# Fitting a minibinder to a helix on an 8-oxo-dGTP diphosphatase

How do you cover an exposed helix that mixes greasy and polar side chains without burying a charge that has no partner? That is the problem posed by this site on the 8-oxo-dGTP diphosphatase of Bacteriovorax sp. Seq25_V. All structures and binding outcomes here are computed, not measured.

Target: MASLIDYAQQTGQLFKKCVEKHMRKFISFAMPIRTSREGITFYFQERKEAGALDGKLEFPGGKIEINESPVEACIREFEEEVGPRIAEPRFLQFSIDQFDYEDRQVQLYSFYLEVTDEDQFTDSLISKFIPFEMMKNEVIKLNLLDANFSIVMKFLEFKKSNIIGA

Starting binder: SVVPKETEELAKFAVENDPGNPAAKLLYVLGLRFKAAFSIAMSTTDPKEKARAVAEMKRIHKILEKMAQ

Modelled complex:
Amino acid sequence: MASLIDYAQQTGQLFKKCVEKHMRKFISFAMPIRTSREGITFYFQERKEAGALDGKLEFPGGKIEINESPVEACIREFEEEVGPRIAEPRFLQFSIDQFDYEDRQVQLYSFYLEVTDEDQFTDSLISKFIPFEMMKNEVIKLNLLDANFSIVMKFLEFKKSNIIGA
Amino acid sequence: SVVPKETEELAKFAVENDPGNPAAKLLYVLGLRFKAAFSIAMSTTDPKEKARAVAEMKRIHKILEKMAQ
């Protein structure tokens, strides 16, 4: 006979499984960028895995963990995947987007990070300059995951609209 | 706690950030009720109250089994 405590622990594990199955996945990621008047340079990682997603360009990021804010997850994932621990104020939140696929539901918290000449981590990333002129044509050429295509296009429109001639 | 604290907090996070998901609301409520039933089952000296609390724990467990399928 399982003790009442053992039964409760079994129920707790079942609860965890239900949460993982039925809850939307919460993802945080950072777009390292360099802004110019003519366009934006994005710094990507290349996805290495077997199958259709191999070679896709993506941004550093991952699942938001329990008791972790989206920006805290962004900092942690960036350190794990790129190397440096970047101070929180350098990550500016851009948008929250939902993407509902047939077998998964995802909510993405996107951040951006304006890189400087002091940021040596960009040497290990794949840089792609996207001019505001003909930006859709240029973004279509990138081997992006579908959600990232949408977010990159929205980000380019945001920056194009807000370029200040200082 | 019998519902892991981290799992309860994730369910609460999902209720706050995915409010249109009926599974999030249900799982959060079931977690609270299971914790209450377990607390009663472990603390009561009344055999009828204990039996009712254990029955509630079993009812919730079966709901979760169906949701996990």

The three-helix, 69-residue binder lies along the target's helical stretch from Leu4 to His22 and reaches neighboring loops and strands. Each variant is compared with the baseline, the best design so far. All edits are in the binder.

## L10V

Leu10, in the binder's first helix, rests against target Ile66. Shortening it to valine is predicted to be tolerated. Val10 keeps that contact and also meets target Val19, so a smaller hydrophobe seems adequate, but the baseline stays.

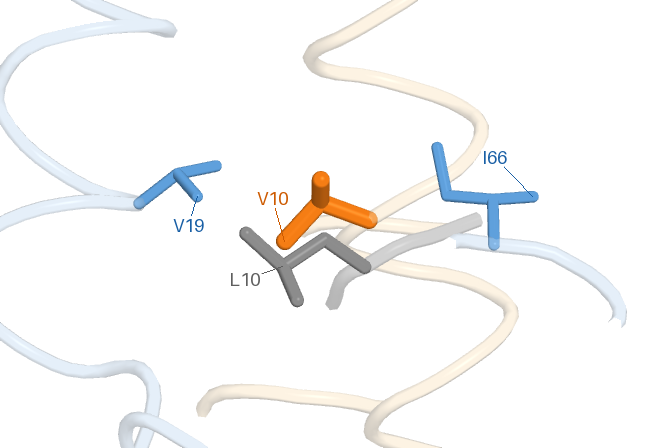
L10V with target Val19 and Ile66; close-ups show the old side chain gray, the new one orange and target residues blue. The close-ups each come from a single predicted structure, whose polar contacts are dashed; only those that persist from model to model count as bonds in the text.

## V2W + Q69W

At the binder's two ends, Val2 touches target Ala8 and Gln69 hydrogen-bonds to target Lys21 through the backbone. The pair is expected to make little difference and is not kept. Trp2 spreads across the target's Ala8, Thr11, Gly12 and Phe15, while Trp69 preserves the backbone bond. Extra contact from a potentially mobile terminus may be worth little.

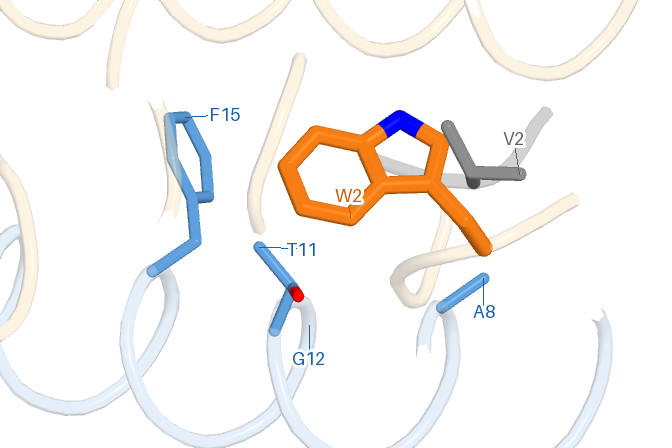
V2W with target Ala8, Thr11, Gly12 and Phe15.

## A24K + F38Y

In the binder's second helix, Ala24 meets target Met23, and Phe38 covers target Leu4, Ile5 and Ala8. This variant is expected to hurt. Lys24 brings a positive charge close to target Arg24, and Tyr38 retains only Ala8. Repulsion, lost hydrophobic packing or both could be responsible.

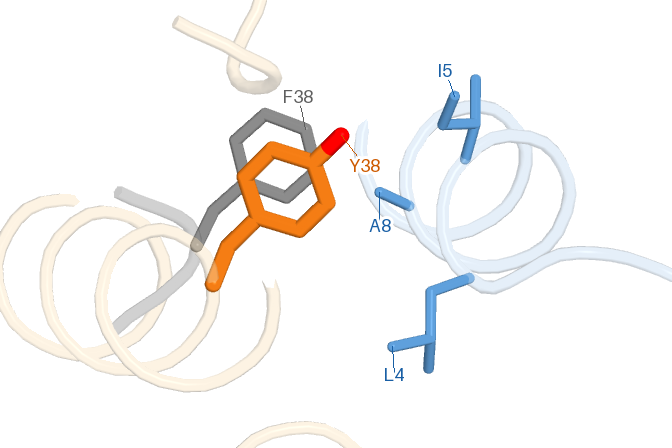
F38Y with target Leu4, Ile5 and Ala8.

## L64Q

Leu64, in the binder's third helix, nestles among target Leu14, Phe15 and Cys18. Glutamine here is predicted to be damaging. It reaches the same residues, though binder Ala14 loses target Met23. The likely cost is putting an amide, which sheds water reluctantly, against a nonpolar patch.

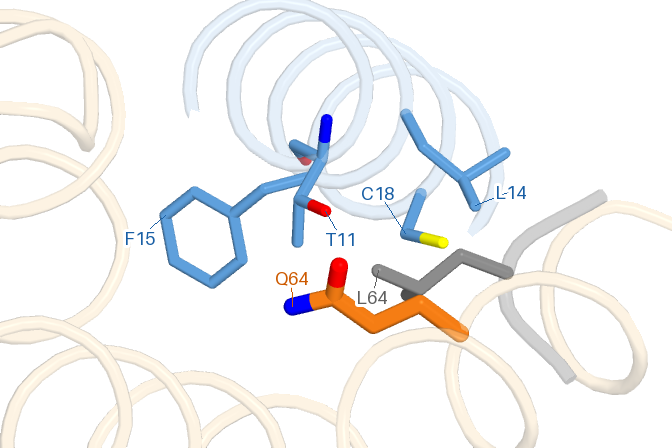
L64Q with target Thr11, Leu14, Phe15 and Cys18.

## H61Y

Binder His61 lies against target Tyr7, Gln10, Thr11 and Leu14, hydrogen-bonding to Thr11. Tyrosine is predicted to be tolerated, leaving the baseline unchanged. The new ring keeps those neighbors without the hydrogen bond, suggesting that coverage matters more than that bond.

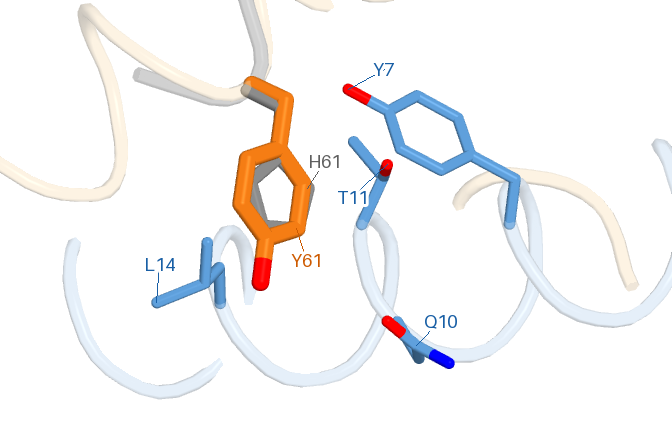
H61Y with target Tyr7, Gln10, Thr11 and Leu14.

## G31I

Gly31, in the binder's second helix, only grazes target Phe15. Isoleucine is expected to help, and this variant becomes the baseline. Ile31 sits against the aromatic ring, probably filling space that glycine leaves empty. Other contacts shift too: binder Leu10 trades target Ile66 for Met23 and Phe26, and binder Asn17 gains a backbone hydrogen bond with target Gln107.

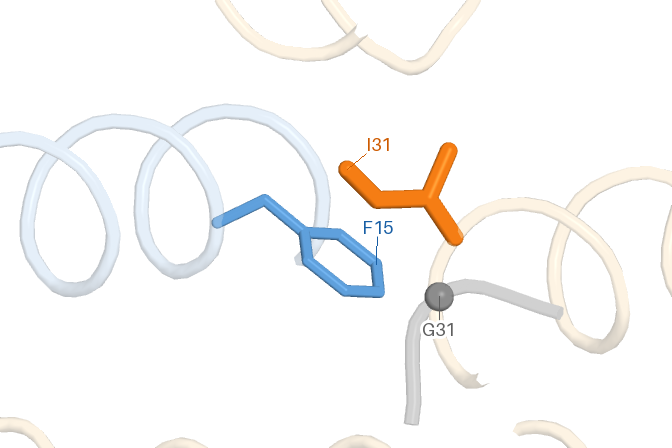
G31I with target Phe15.

## L27E

One turn away, binder Leu27 contacts target Cys18 and Val19. The prediction is that glutamate is damaging. Glu27 keeps both contacts and adds a hydrogen bond to target His22, which probably cannot repay the cost of stripping water from a carboxylate in such greasy surroundings.

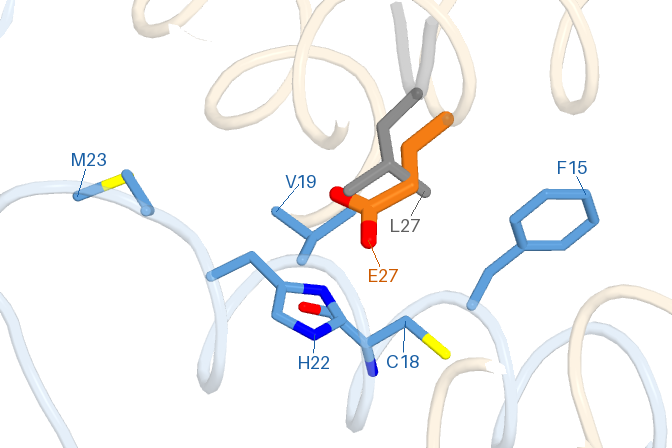
L27E with target Phe15, Cys18, Val19, His22 and Met23.

## N17Y + A23T

Binder Asn17 hydrogen-bonds to target Tyr109 and, through the backbone, Gln107, while binder Ala23 touches target His22. Together the edits are expected to hurt. Tyr17 reaches target Ser69 and Pro70 and has backbone bonds with Gln107 and Tyr109; Thr23 stays on His22. Binder Asp18 loses its hydrogen bond to target Gln98, so the added bulk may disturb this polar edge.

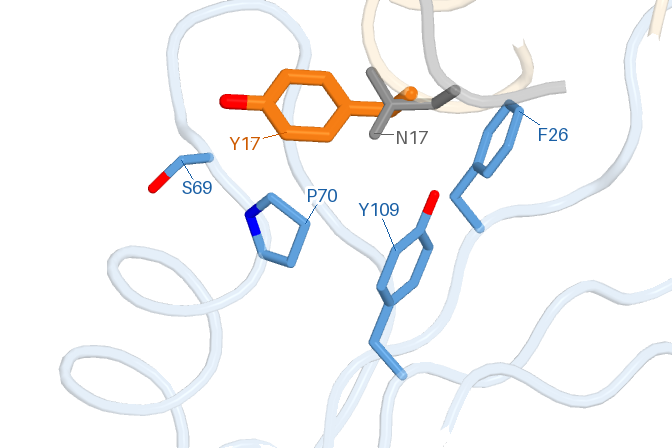
N17Y with target Phe26, Ser69, Pro70 and Tyr109.

## L27G

This edit removes the binder side chain lying on target Cys18 and Val19. It is predicted to be severely damaging. Gly27 loses both and merely brushes target Phe15, probably leaving a cavity and loosening the helix. With the glutamate result, this suggests the position needs both bulk and nonpolar character.

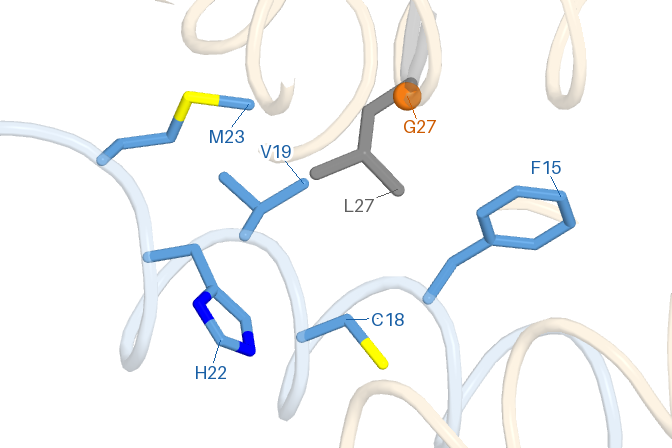
L27G with target Phe15, Cys18, Val19, His22 and Met23.

## L10F + H61W

Binder Leu10 now touches target Val19, Met23 and Phe26, and binder His61 contacts target Tyr7, Thr11 and Leu14, still bonding to Thr11. The combination is predicted to be advantageous, and both edits enter the baseline. Phe10 keeps leucine's partners, while Trp61 gives up the hydrogen bond and adds target Gln10. Broader rings plausibly cover these surfaces better, though neither edit is tested alone.

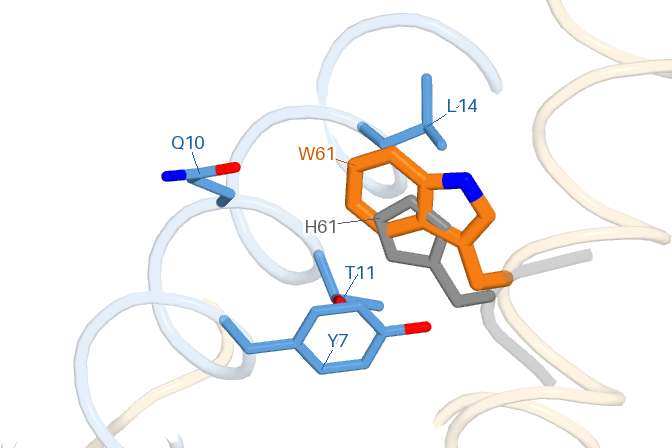
H61W with target Tyr7, Gln10, Thr11 and Leu14.

## V54E + K58R

In the binder's third helix, Val54 and Lys58 sit at the fringes of target Leu4 and Tyr7, respectively. Changing both is expected to hurt badly. The new residues remain just as marginal, so the contacts do not explain the drop.

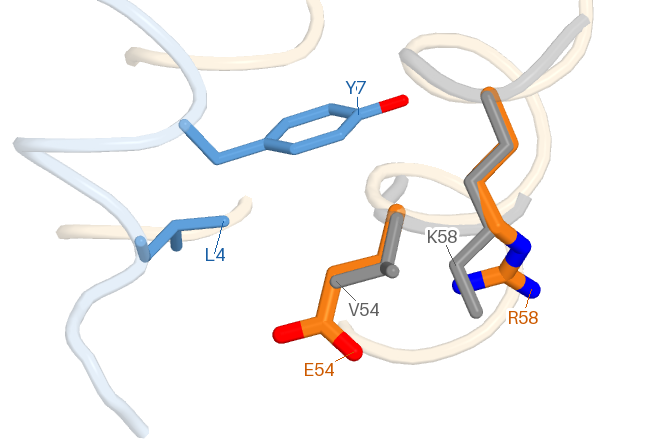
V54E + K58R with target Leu4 and Tyr7.

## F13L + K58R

Binder Phe13 leans on target Phe26 and Ile64, while binder Lys58 skims target Tyr7. This pairing is predicted to be damaging. Leu13 finds no consistent partner, binder Asn17 loses its bonds to target Gln107 and Tyr109, and Arg58 stays marginal. Losing the ring is the likelier cause, since it may brace this edge of the interface.

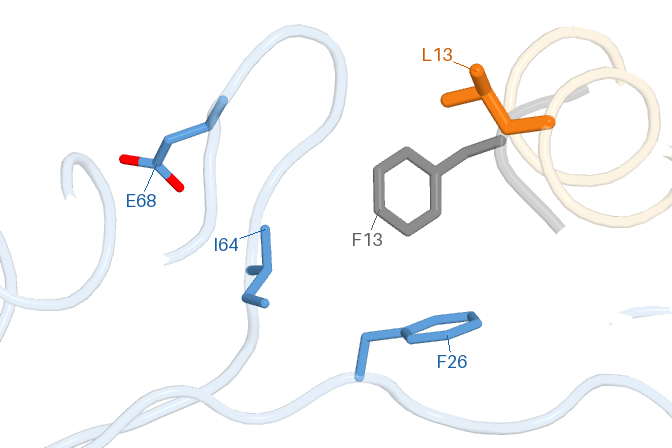
F13L with target Phe26, Ile64 and Glu68.

## E9Q + V54E

Binder Glu9 rests on target Ile66, and binder Val54 is barely within reach of target Leu4. A large loss of binding is expected. Yet Gln9 keeps Ile66 and hydrogen-bonds to target Asn67, and Glu54 remains peripheral. V54E appears in two strongly unfavorable variants, making it the suspect, perhaps because charge there upsets the binder's own packing. It is never isolated, however.

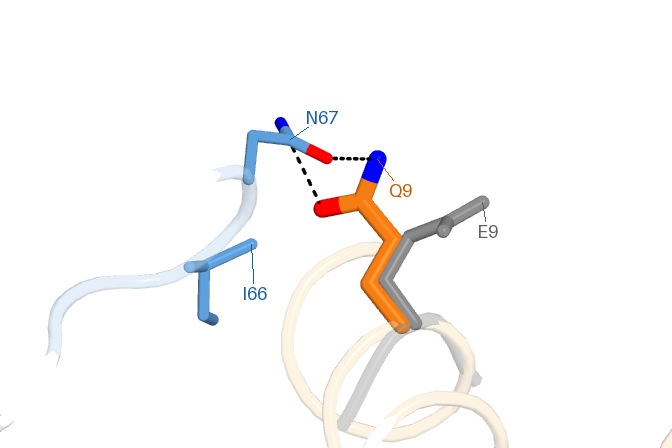
E9Q with target Ile66 and Asn67.

## I31V + L64R

Binder Ile31 and Leu64 both touch target Phe15, with Leu64 also meeting target Leu14 and Cys18. The variant is predicted to be highly damaging. No reliable binding arrangement emerges, so new contacts cannot be assigned. A charge where even glutamine is unfavorable is a plausible cause, though shrinking Ile31 may contribute.

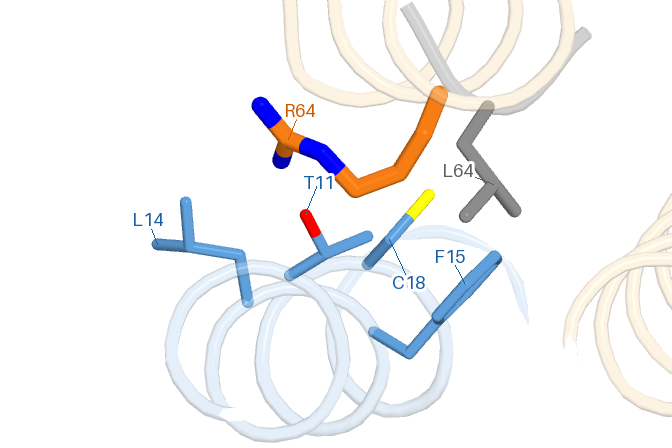
L64R with target Thr11, Leu14, Phe15 and Cys18.

## L27K + K50L

Binder Leu27 covers target Cys18, Val19 and Met23, whereas binder Lys50 has no lasting target contact. These edits are expected to hurt greatly, and the binder's placement again becomes uncertain. Lysine at position 27 is the likelier problem, given the glutamate and glycine results, but K50L cannot be excluded.

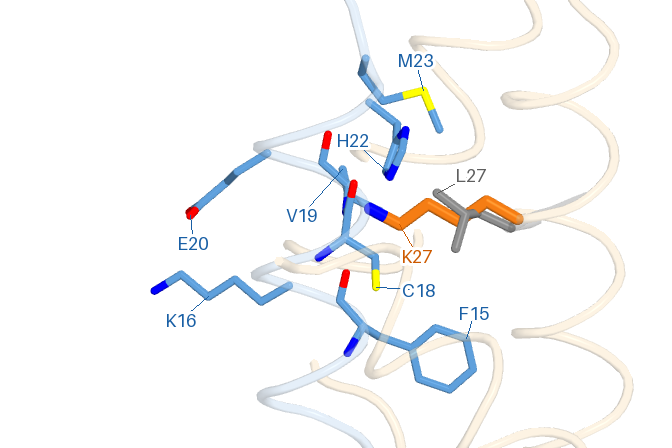
L27K, laid onto the earlier design's pose, with target Phe15, Lys16, Cys18, Val19, Glu20, His22 and Met23.

## A11L + K58R

Binder Ala11 hardly reaches target Val19, and binder Lys58 is similarly distant from target Tyr7. The pair is predicted to be advantageous, and both edits are kept. Leu11 now presses against Val19 and Arg58 against Tyr7, although binder Thr7 loses target Lys16 and Val19. Leucine plausibly fills a gap. Arginine can suit an aromatic neighbor, but it also appears in two unfavorable variants, so its share is unclear.

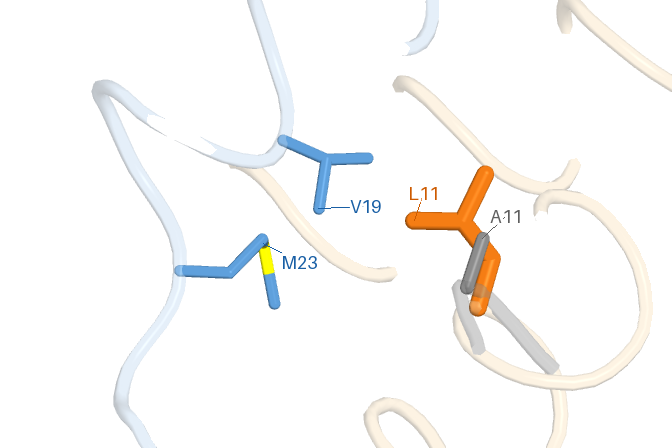
A11L with target Val19 and Met23.

## The resulting design

The best design carries L10F + A11L + G31I + K58R + H61W. It has a confidently modelled interface and is predicted to bind far better than the starting binder.

Final binder: SVVPKETEEFLKFAVENDPGNPAAKLLYVLILRFKAAFSIAMSTTDPKEKARAVAEMRRIWKILEKMAQ

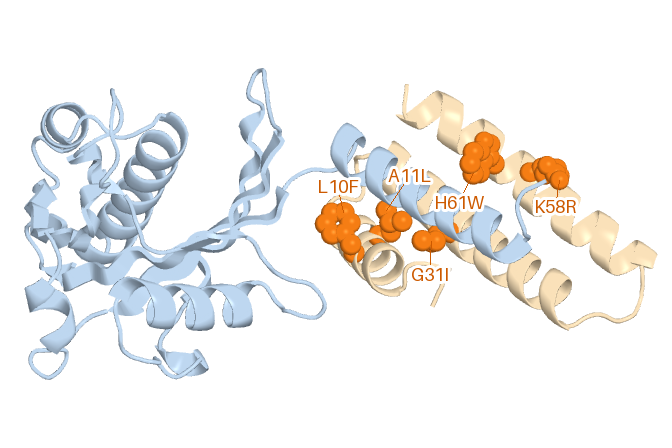
The whole final complex, with the target pale blue, the binder pale orange and side chains that differ from the start as orange spheres.

## What this target wants

The predictions favor close nonpolar coverage of the target's Leu14, Phe15, Cys18 and Val19. Binder Leu27, Ile31 and Leu64 supply it and have the clearest support from single edits. Leu11 extends it, with evidence only from a pair.

Around that core, aromatic binder residues are favored: Phe10 and Phe13 near target Phe26, and Trp61 over target Tyr7 through Leu14. Smaller residues are tolerated at binder positions 10 and 61. Binder Phe38 is worth keeping against target Leu4 and Ile5, as are the polar links from binder Asn17 and Asp18 to target Tyr109, Gln98 and Arg24.

The predictions argue against charge or glycine at binder position 27 and polar residues at 64. More tentatively, avoid glutamate at 54, a smaller side chain at 13 and positive charge beside target Arg24. An added contact or hydrogen bond does not by itself improve predicted binding; the side chain also has to suit the surface it covers.